Designing a nanobody against Immunity protein 35 from Kibdelosporangium

The starting design is a 121-residue nanobody that sits against the target mainly through its CDR2 and CDR3 loops. All structures here are computed, not measured, and every verdict on binding rests on a predicted score for the interface. Residues are numbered sequentially along each chain, without an antibody numbering scheme.

Target (possibly one domain of the protein): MSDINAQVAEQAPRLFATVVTTGSGETTIIGWGMEFEDSAYMVTADGRNQYFLAEAENALMYIRSGPDVTPDLVFLDSRD

Starting design: QVQLVETGGGSVQAGDSLTLSCAASERISSILGMGWYRQVPGKEREPVAALFNRSGSINYADSVEGRFTISRDNAKNTMYLRMSSLKPEDTAVYYCAAFVRLPGGGTKFYWGQGTQVTVSS

The two are predicted to dock like this:
Amino acid sequence: MSDINAQVAEQAPRLFATVVTTGSGETTIIGWGMEFEDSAYMVTADGRNQYFLAEAENALMYIRSGPDVTPDLVFLDSRD
Amino acid sequence: QVQLVETGGGSVQAGDSLTLSCAASERISSILGMGWYRQVPGKEREPVAALFNRSGSINYADSVEGRFTISRDNAKNTMYLRMSSLKPEDTAVYYCAAFVRLPGGGTKFYWGQGTQVTVSS
């Protein structure tokens, strides 16, 4: 029987953050999420808004874009 | 550098249908995704619908789900928004957007010029 911590880690959803980078180069985290095989979930960093998504990239729809900010989606790759 | 050209806007009556088109200068299958946004004067631009290429997922704003349909024709390099059961509150300038992953990180949104949709009661 493999270690239960390893079993859980093996089945973990893919963690991601939504971020914006300003023209000065400062990066701010807008939200945190997790992506499962056929769904994803994100909550804003302040905890006030939450989104049920088909995939993590859907979160880009809800991030403000403009000349002074560059949005991005960053996966925290704990898998190999 | 993605250039986007919207067509198909106009004035219609409540309950009518209208189809918007967005022709793209880059292959739409090679970018992260595309979408439709709309803006009423004095308000922020809001999402309406989007397609994402990784999974083929489609997302609609709650206010338009069931009435609007986003689709694409990769051979024509064109995205469409079929709007049915139009309401006066759908009146806005509609913008096509493309979501492009930048080298080294970041996502660039490219925008079309906008096309006016006006729905009279």
């Amino acid at each position: 029987m493999s270690d239960i911590n390893a079993q859980v880690a093996e089945q973990a959803p893919r963690l991601f953050a939504t971020v914006v980078t300003t023209g000065s180069g400062e990066t701010t985290i807008i939200g945190w999420g997790m992506e499962f095989e056929d769904s994803a979930y994100m909550v804003t960093a302040d905890g006030r808004n939450q989104y049920f998504l088909a995939e993590a990239e859907n979160a880009l729809m809800y991030i403000r874009s403009g000349p002074d900010v560059t949005p991005d989606l960053v996966f925290l790759d704990s898998r190999d | 550098q993605v250039q986007l050209v919207e067509t198909g806007g106009g004035s219609v009556q409540a309950g009518d249908s209208l189809t918007l088109s967005c022709a793209a200068s880059e292959r739409i299958s090679s970018i992260l995704g595309m979408g439709w946004y709309r803006q009423v004067p004095g308000k922020e631009r809001e999402p309406v619908a989007a397609l994402f290429n990784r999974s083929g997922s489609i997302n609609y704003a709650d206010s338009v789900e069931g009435r609007f349909t986003i689709s694409r024709d990769n051979a024509k390099n064109t995205m469409y928004l079929r709007m049915s059961s139009l309401k006066p509150e759908d009146t806005a300038v509609y913008y096509c957007a493309a979501f492009v992953r930048l080298p080294g990180g970041g996502t660039k949104f490219y925008w079309g010029q906008g096309t006016q949709v006006t729905v009279s009661s």

In the binder's CDR2, Arg54 forms salt bridges with target Glu35, Glu55 and Glu57, while Ser55 and Ser57 hydrogen-bond to target Glu55, and Ser57 also to Asn58. Binder Pro47, Ala50, Phe52 and Asn59 gather around Met61 on a target helix, and Leu32 of CDR1 rests against target Glu57. In CDR3, Thr107 hydrogen-bonds to target Asp72, and Phe109 covers target Leu60, Ser65 and Pro71. Each candidate is made from the working design, the best so far, and compared with it. Replacements always refer to the binder.

1. Problem: Met34, in CDR1, has no lasting contact with the target. What does M34V do? Solution: The replacement is predicted to be neutral, and the working design stays as it is. Valine makes no lasting contact either, so exchanging one hydrophobic side chain for a smaller one probably leaves the interface undisturbed.

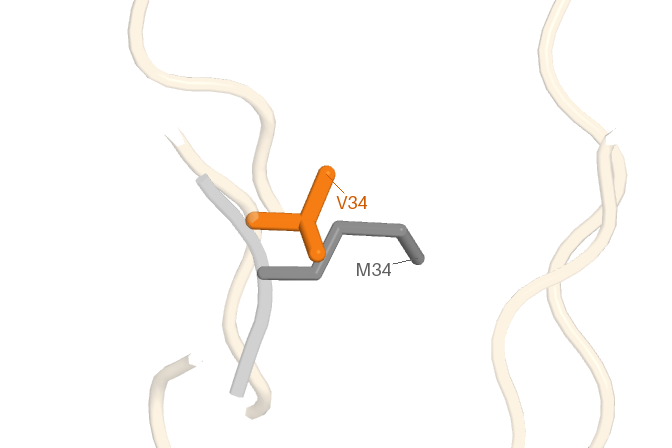
M34V, with the old side chain in gray and the new one in orange; target residues, blue in these close-ups, are too distant to be drawn. Throughout, dashed lines are the polar contacts of just the one model drawn; the text follows the consensus of the predictions, so the two can differ.

2. Problem: Ser55 and Ser57 hydrogen-bond to target Glu55, Asn59 lies against target Asn58 and Met61, and Phe109 covers the target's Leu60 patch. How does S55N/S57Y/N59L/F109S fare? Solution: It underperforms in silico and is dropped. The model cannot place it reliably, so its contacts are unknown. Losing small hydrogen-bonding groups in CDR2 or a large nonpolar surface in CDR3 could each matter, but the effects cannot be separated.

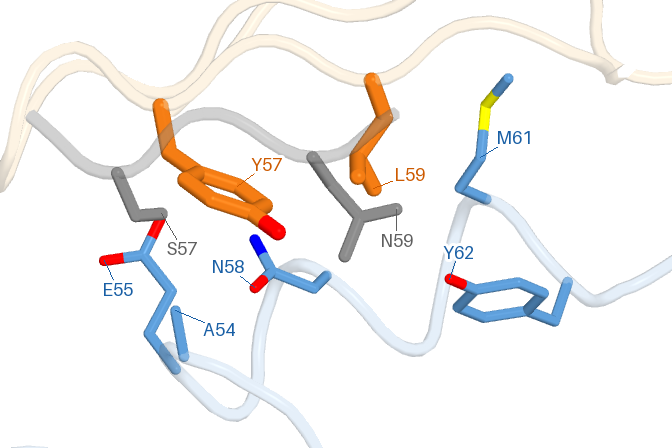
N59L and S57Y near target Glu55, Asn58, Met61 and Tyr62.

3. Problem: Binder Phe52 lies across target Glu57, Asn58 and Met61, and Arg54 pairs with the target's glutamate cluster. What follows from F52S/R54K? Solution: The candidate is far less likely to bind, by the model, and is discarded. No dependable pose emerges. Lysine keeps the positive charge while serine gives up the whole aromatic ring, which makes lost packing a plausible cause, though both positions have changed.

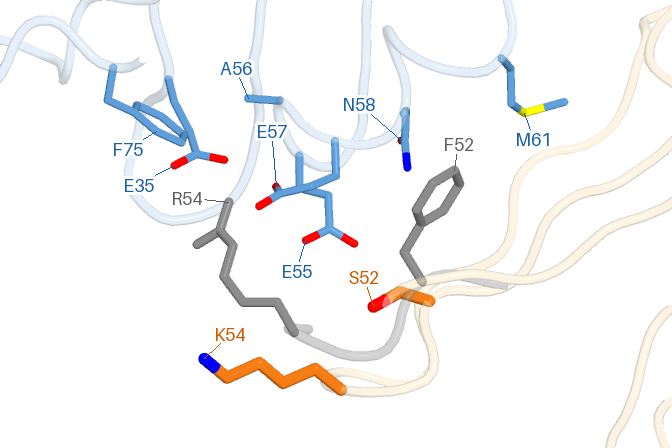
R54K and F52S, laid onto the earlier design's pose, with target Glu35, Glu55, Glu57, Asn58 and Met61.

4. Problem: Binder Phe52, Arg54 and Ser55 meet the target's helix and glutamates, while Gly105 in CDR3 only grazes target Asp72. What is the effect of F52M/R54V/S55G/G105Y? Solution: The set is computed to be strongly unfavorable and is not kept. Its placement is uncertain. It removes a ring, a charge and a hydroxyl from CDR2 together, which may leave that loop little to hold the target with.

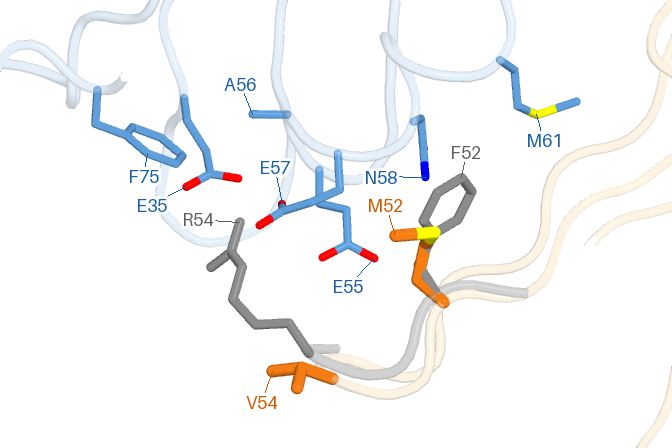
F52M and R54V, laid onto the earlier design's pose, near target Glu35, Glu55, Glu57 and Met61.

5. Problem: Binder Phe52 and Asn59 share target Asn58 and Met61, Arg54 makes its salt bridges, and Gly106 brushes target Asp72. How does F52V/R54K/N59M/G106H compare? Solution: It is markedly inferior by the score, so the starting design remains the working design. Again the model finds no trustworthy arrangement. As in candidates 3 and 4, positions 52 and 54 change together, so either could be responsible, as could the other replacements.

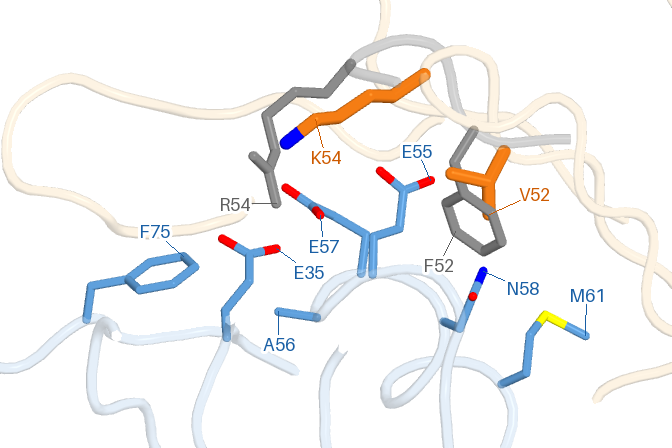
F52V and R54K beside target Glu35, Glu55, Glu57, Asn58 and Met61.

6. Problem: Leu102 belongs to CDR3 but does not consistently touch the target. Does L102I change the prediction? Solution: The candidate performs about equally in silico and is not adopted. Isoleucine also stays clear of the target, which presumably explains why moving the side chain's branch point matters so little.

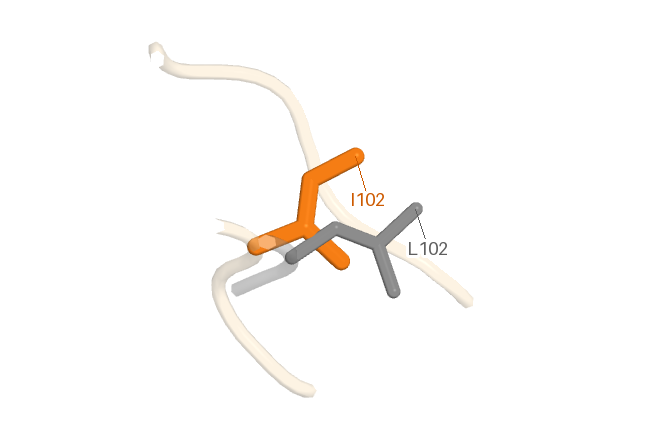
L102I, with the old binder laid onto the new pose and no target residue near enough to draw.

7. Problem: Gly105 sits at the edge of contact with target Asp72. What happens with G105L? Solution: The prediction is neutral, and glycine stays. The leucine finds no stable partner, although binder Thr107 now rests against target Leu60. Extra hydrophobic bulk seems to offer little when it has no surface to cover.

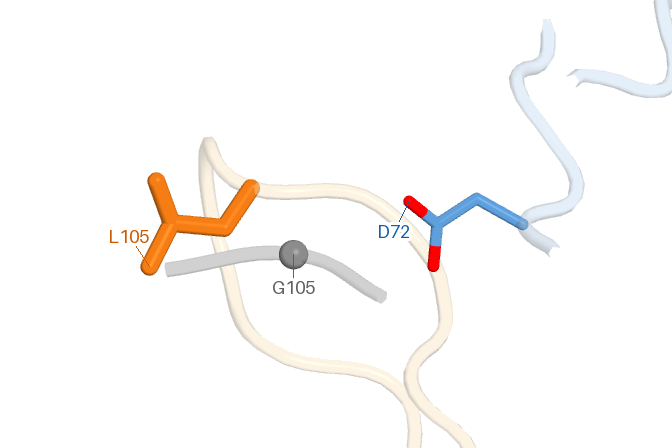
G105L near target Asp72.

8. Problem: Met34 is away from the interface, whereas Arg54 forms salt bridges with target Glu35, Glu55 and Glu57. What does M34V/R54H do? Solution: The pair is predicted to be beneficial and becomes the working design. Val34 still touches nothing consistently, and His54 only skims target Glu55 and Glu57. In the binder's framework, Tyr37 gains a hydrogen bond to the backbone of target Met61, and Pro47 meets target Tyr62. This candidate differs from the neutral candidate 1 only by R54H, which points to that replacement, at least alongside Val34. Exposed salt bridges can be worth little because charged groups must shed water to form them, and the shorter histidine may let the framework settle against the helix.

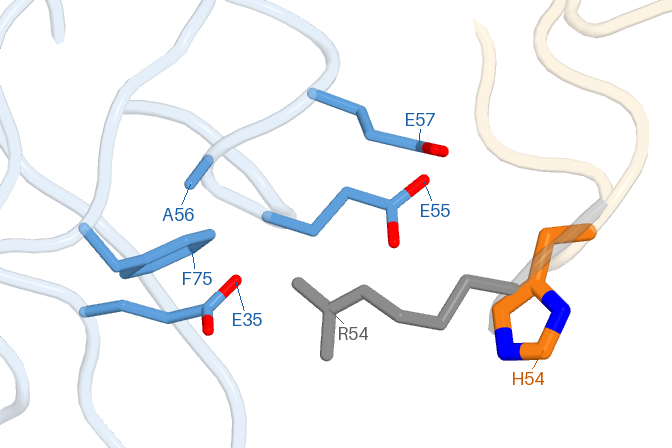
R54H facing target Glu35, Glu55 and Glu57.

9. Problem: In the working design, Phe109 lies against target Ser65 and Pro71. How does F109Q fare? Solution: This single replacement is predicted to be deleterious, and phenylalanine is retained. The candidate cannot be positioned with confidence. Aromatic rings stack well against proline, and a flexible, polar glutamine probably cannot supply the same broad nonpolar face.

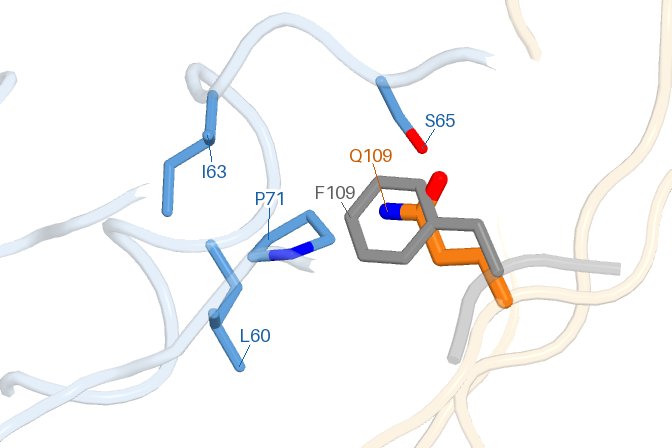
F109Q, laid onto the earlier design's pose, with target Leu60, Ile63, Ser65 and Pro71.

10. Problem: Asn59 now touches target Met61 and Tyr62 and hydrogen-bonds to the latter, while Phe109 covers target Ser65 and Pro71. What comes of N59T/F109L? Solution: The candidate underperforms badly in silico and is set aside. There is no reliable pose to inspect. Threonine is still polar and leucine still hydrophobic, so reach and shape may matter as well as chemical class at one or both positions.

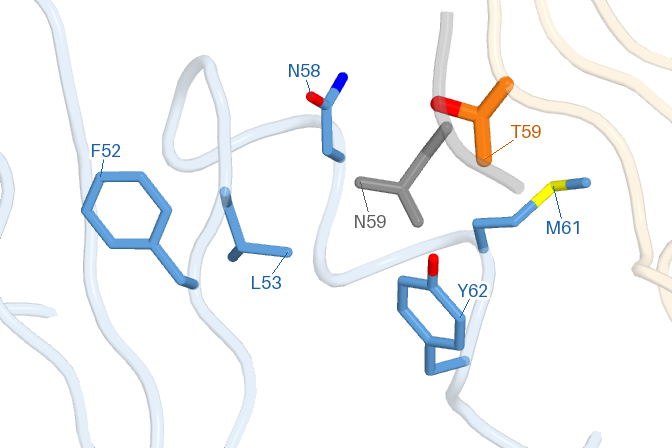
N59T near target Asn58, Met61 and Tyr62.

11. Problem: Leu32 rests on target Glu57, Ser55 hydrogen-bonds to target Glu55, and Arg101 grazes target Glu57 and Asp72. Thr107 touches target Leu60 and shares a backbone hydrogen bond with target Pro71. What is the result of L32Y/S55K/R101K/T107V? Solution: The candidate is superior by the score, and all four replacements are carried forward. Tyr32 spans target Glu57 and Leu60. Lys55 lies along target Glu55 and hydrogen-bonds to the backbone of target Glu37, while Lys101 has no lasting contact. Val107 keeps the threonine's contacts, and its nonpolar side chain may better suit target Leu60. Binder Phe52 also reaches that leucine, and His54 hydrogen-bonds to target Glu55. Fuller coverage of the leucine and a positive charge near the acidic loop could both help, but no replacement is isolated.

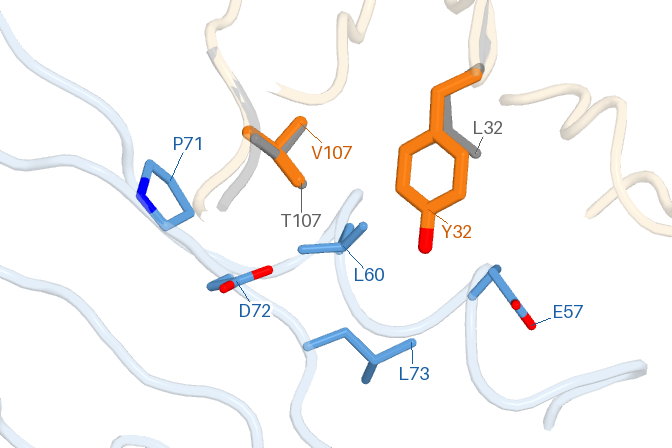
T107V and L32Y around target Glu57, Leu60, Pro71 and Asp72.

12. Problem: Asn59 contacts target Asn58, Met61 and Tyr62, with a hydrogen bond to Tyr62, and Phe109 still covers target Ser65 and Pro71. How does N59L/F109I compare? Solution: It is computed to be unfavorable, leaving the working design unchanged. Both new side chains touch the same neighbors as before, but Leu59 cannot make the hydrogen bond. Binder Lys55 gains a salt bridge to target Glu35 and a backbone hydrogen bond to target Glu55, and Phe99 meets target Leu60. These gains apparently fail to offset the missing amide, the missing ring, or both.

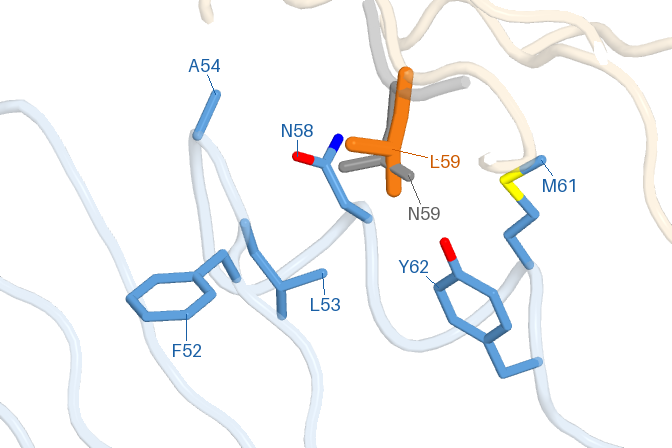
N59L among target Asn58, Met61 and Tyr62.

13. Problem: Gly33, next to Tyr32 in CDR1, makes no persistent contact with the target. What does G33A do? Solution: The candidate is more likely to bind, by the model, and becomes the working design. Ala33 has no persistent contact either, but the interface shifts. Binder Lys55 forms a salt bridge with target Glu55, Asn59 hydrogen-bonds to the backbone of target Phe52, and Phe99 settles against target Leu60. Binder Phe52 leaves that leucine, and the hydrogen bonds from His54 to target Glu55 and from Lys55 to target Glu37 disappear. The effect is probably indirect: alanine restricts the backbone more than glycine and may steady the neighboring loops.

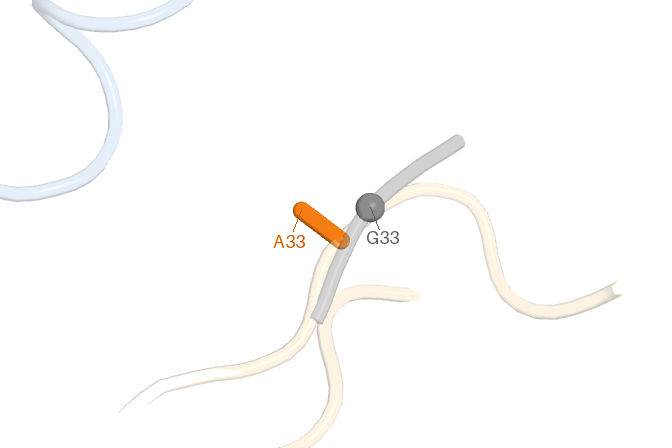
G33A, with no target residue close enough to be shown.

14. Problem: Binder Phe52 now lies over target Glu57 and Asn58. What is the effect of F52I? Solution: It is predicted to be strongly deleterious and is rejected. Isoleucine touches target Glu55 and Glu57 but misses Asn58. Binder Asn59 moves toward target Leu53 and the Ala54 backbone and stops packing against Tyr62. Binder Ser57 loses its hydrogen bond to target Asn58, and Glu44 its packing against target Arg64. The flat ring seems to set how CDR2 sits on the helix, a reading consistent with the serine, methionine and valine candidates.

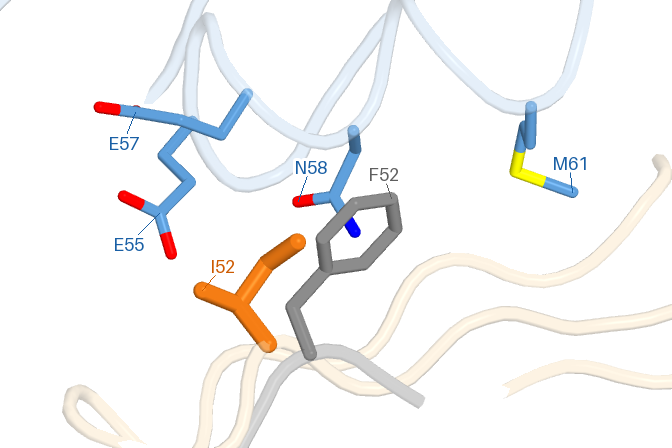
F52I beside target Glu55, Glu57, Asn58 and Met61.

15. Problem: Tyr32 hydrogen-bonds to target Glu57 and touches Leu60, His54 has no stable partner, Lys55 pairs with target Glu55, and Val107 bonds through its backbone to target Pro71. How does Y32L/H54R/K55S/V107A fare? Solution: It is far inferior by the score and is not kept. The model gives no convincing placement. Positions 32, 54 and 55 return to their starting residues, plausibly undoing earlier gains, but the smaller side chain at 107 could also contribute.

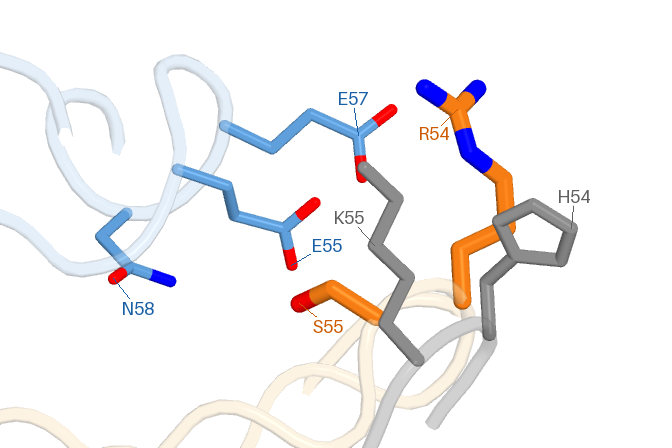
H54R and K55S, laid onto the earlier design's pose, near target Glu55, Glu57 and Asn58.

16. Problem: Asn59 hydrogen-bonds to target Tyr62 and the backbone of target Phe52. Gly105 brushes target Asp72, Val107 bonds to the target's Pro71 backbone, and Phe109 covers target Ser65 and Pro71. What follows from N59V/G105Q/V107I/F109L? Solution: The set is computed to be highly unfavorable, and the working design stands. Val59 keeps the asparagine's packing without its hydrogen bonds, and Gln105 merely grazes target Thr70. Ile107 retains the backbone bond and rests against target Leu60 and Pro71, but Leu109 reaches only Ser65. Binder Phe99 loses target Met61, and Gly106 loses its backbone hydrogen bond to target Asp72. The damage may be shared among several replacements.

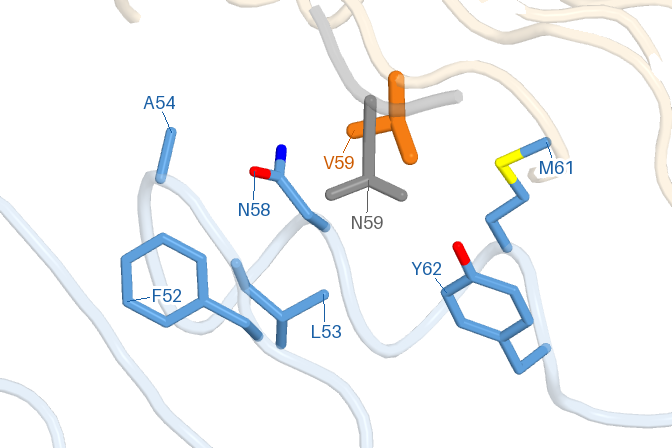
N59V near target Phe52, Asn58, Met61 and Tyr62.

The best design overall is candidate 13, which carries L32Y/G33A/M34V/R54H/S55K/R101K/T107V. It is far superior to the start by the score, although its predicted interface is only moderately confident.

Final design: QVQLVETGGGSVQAGDSLTLSCAASERISSIYAVGWYRQVPGKEREPVAALFNHKGSINYADSVEGRFTISRDNAKNTMYLRMSSLKPEDTAVYYCAAFVKLPGGGVKFYWGQGTQVTVSS

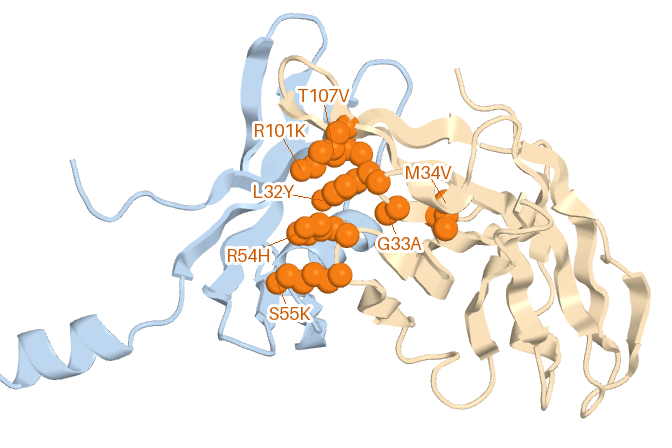
The whole final complex, with the target in pale blue, the binder in pale orange and side chains that differ from the start as orange spheres.

Against this target, the predictions favor a binder that covers the helix from Glu57 to Tyr62 and holds the surfaces on either side. On the binder, that means a flat aromatic ring at 52 over target Glu57 and Asn58, and another at 109 against target Pro71. These have the clearest support, since single replacements at both are computed to be unfavorable. An amide at 59 also appears preferred, combining packing with hydrogen bonds, though it is only ever replaced alongside other residues.

The favored design surrounds target Leu60 and Met61 with binder Tyr32, Pro47, Ala50 and Phe99. Binder Ser57 and Lys55 serve target Glu55, while Gly106 and Val107 offer backbone hydrogen bonds to target Asp72 and Pro71. The framework takes part too, with Tyr37 bonding to target Met61, Tyr60 to target Tyr62, and Glu44 pairing with target Arg64. Histidine is preferred to arginine at 54, and alanine to glycine at 33, although neither ends up in steady contact.

The predictions argue against giving up the rings at 52 and 109, trading the amide at 59 for a hydrophobic group, or assuming that more salt bridges make a better interface. Hydrophobic replacements at 34, 102 and 105 that find no target surface are predicted to offer little on their own.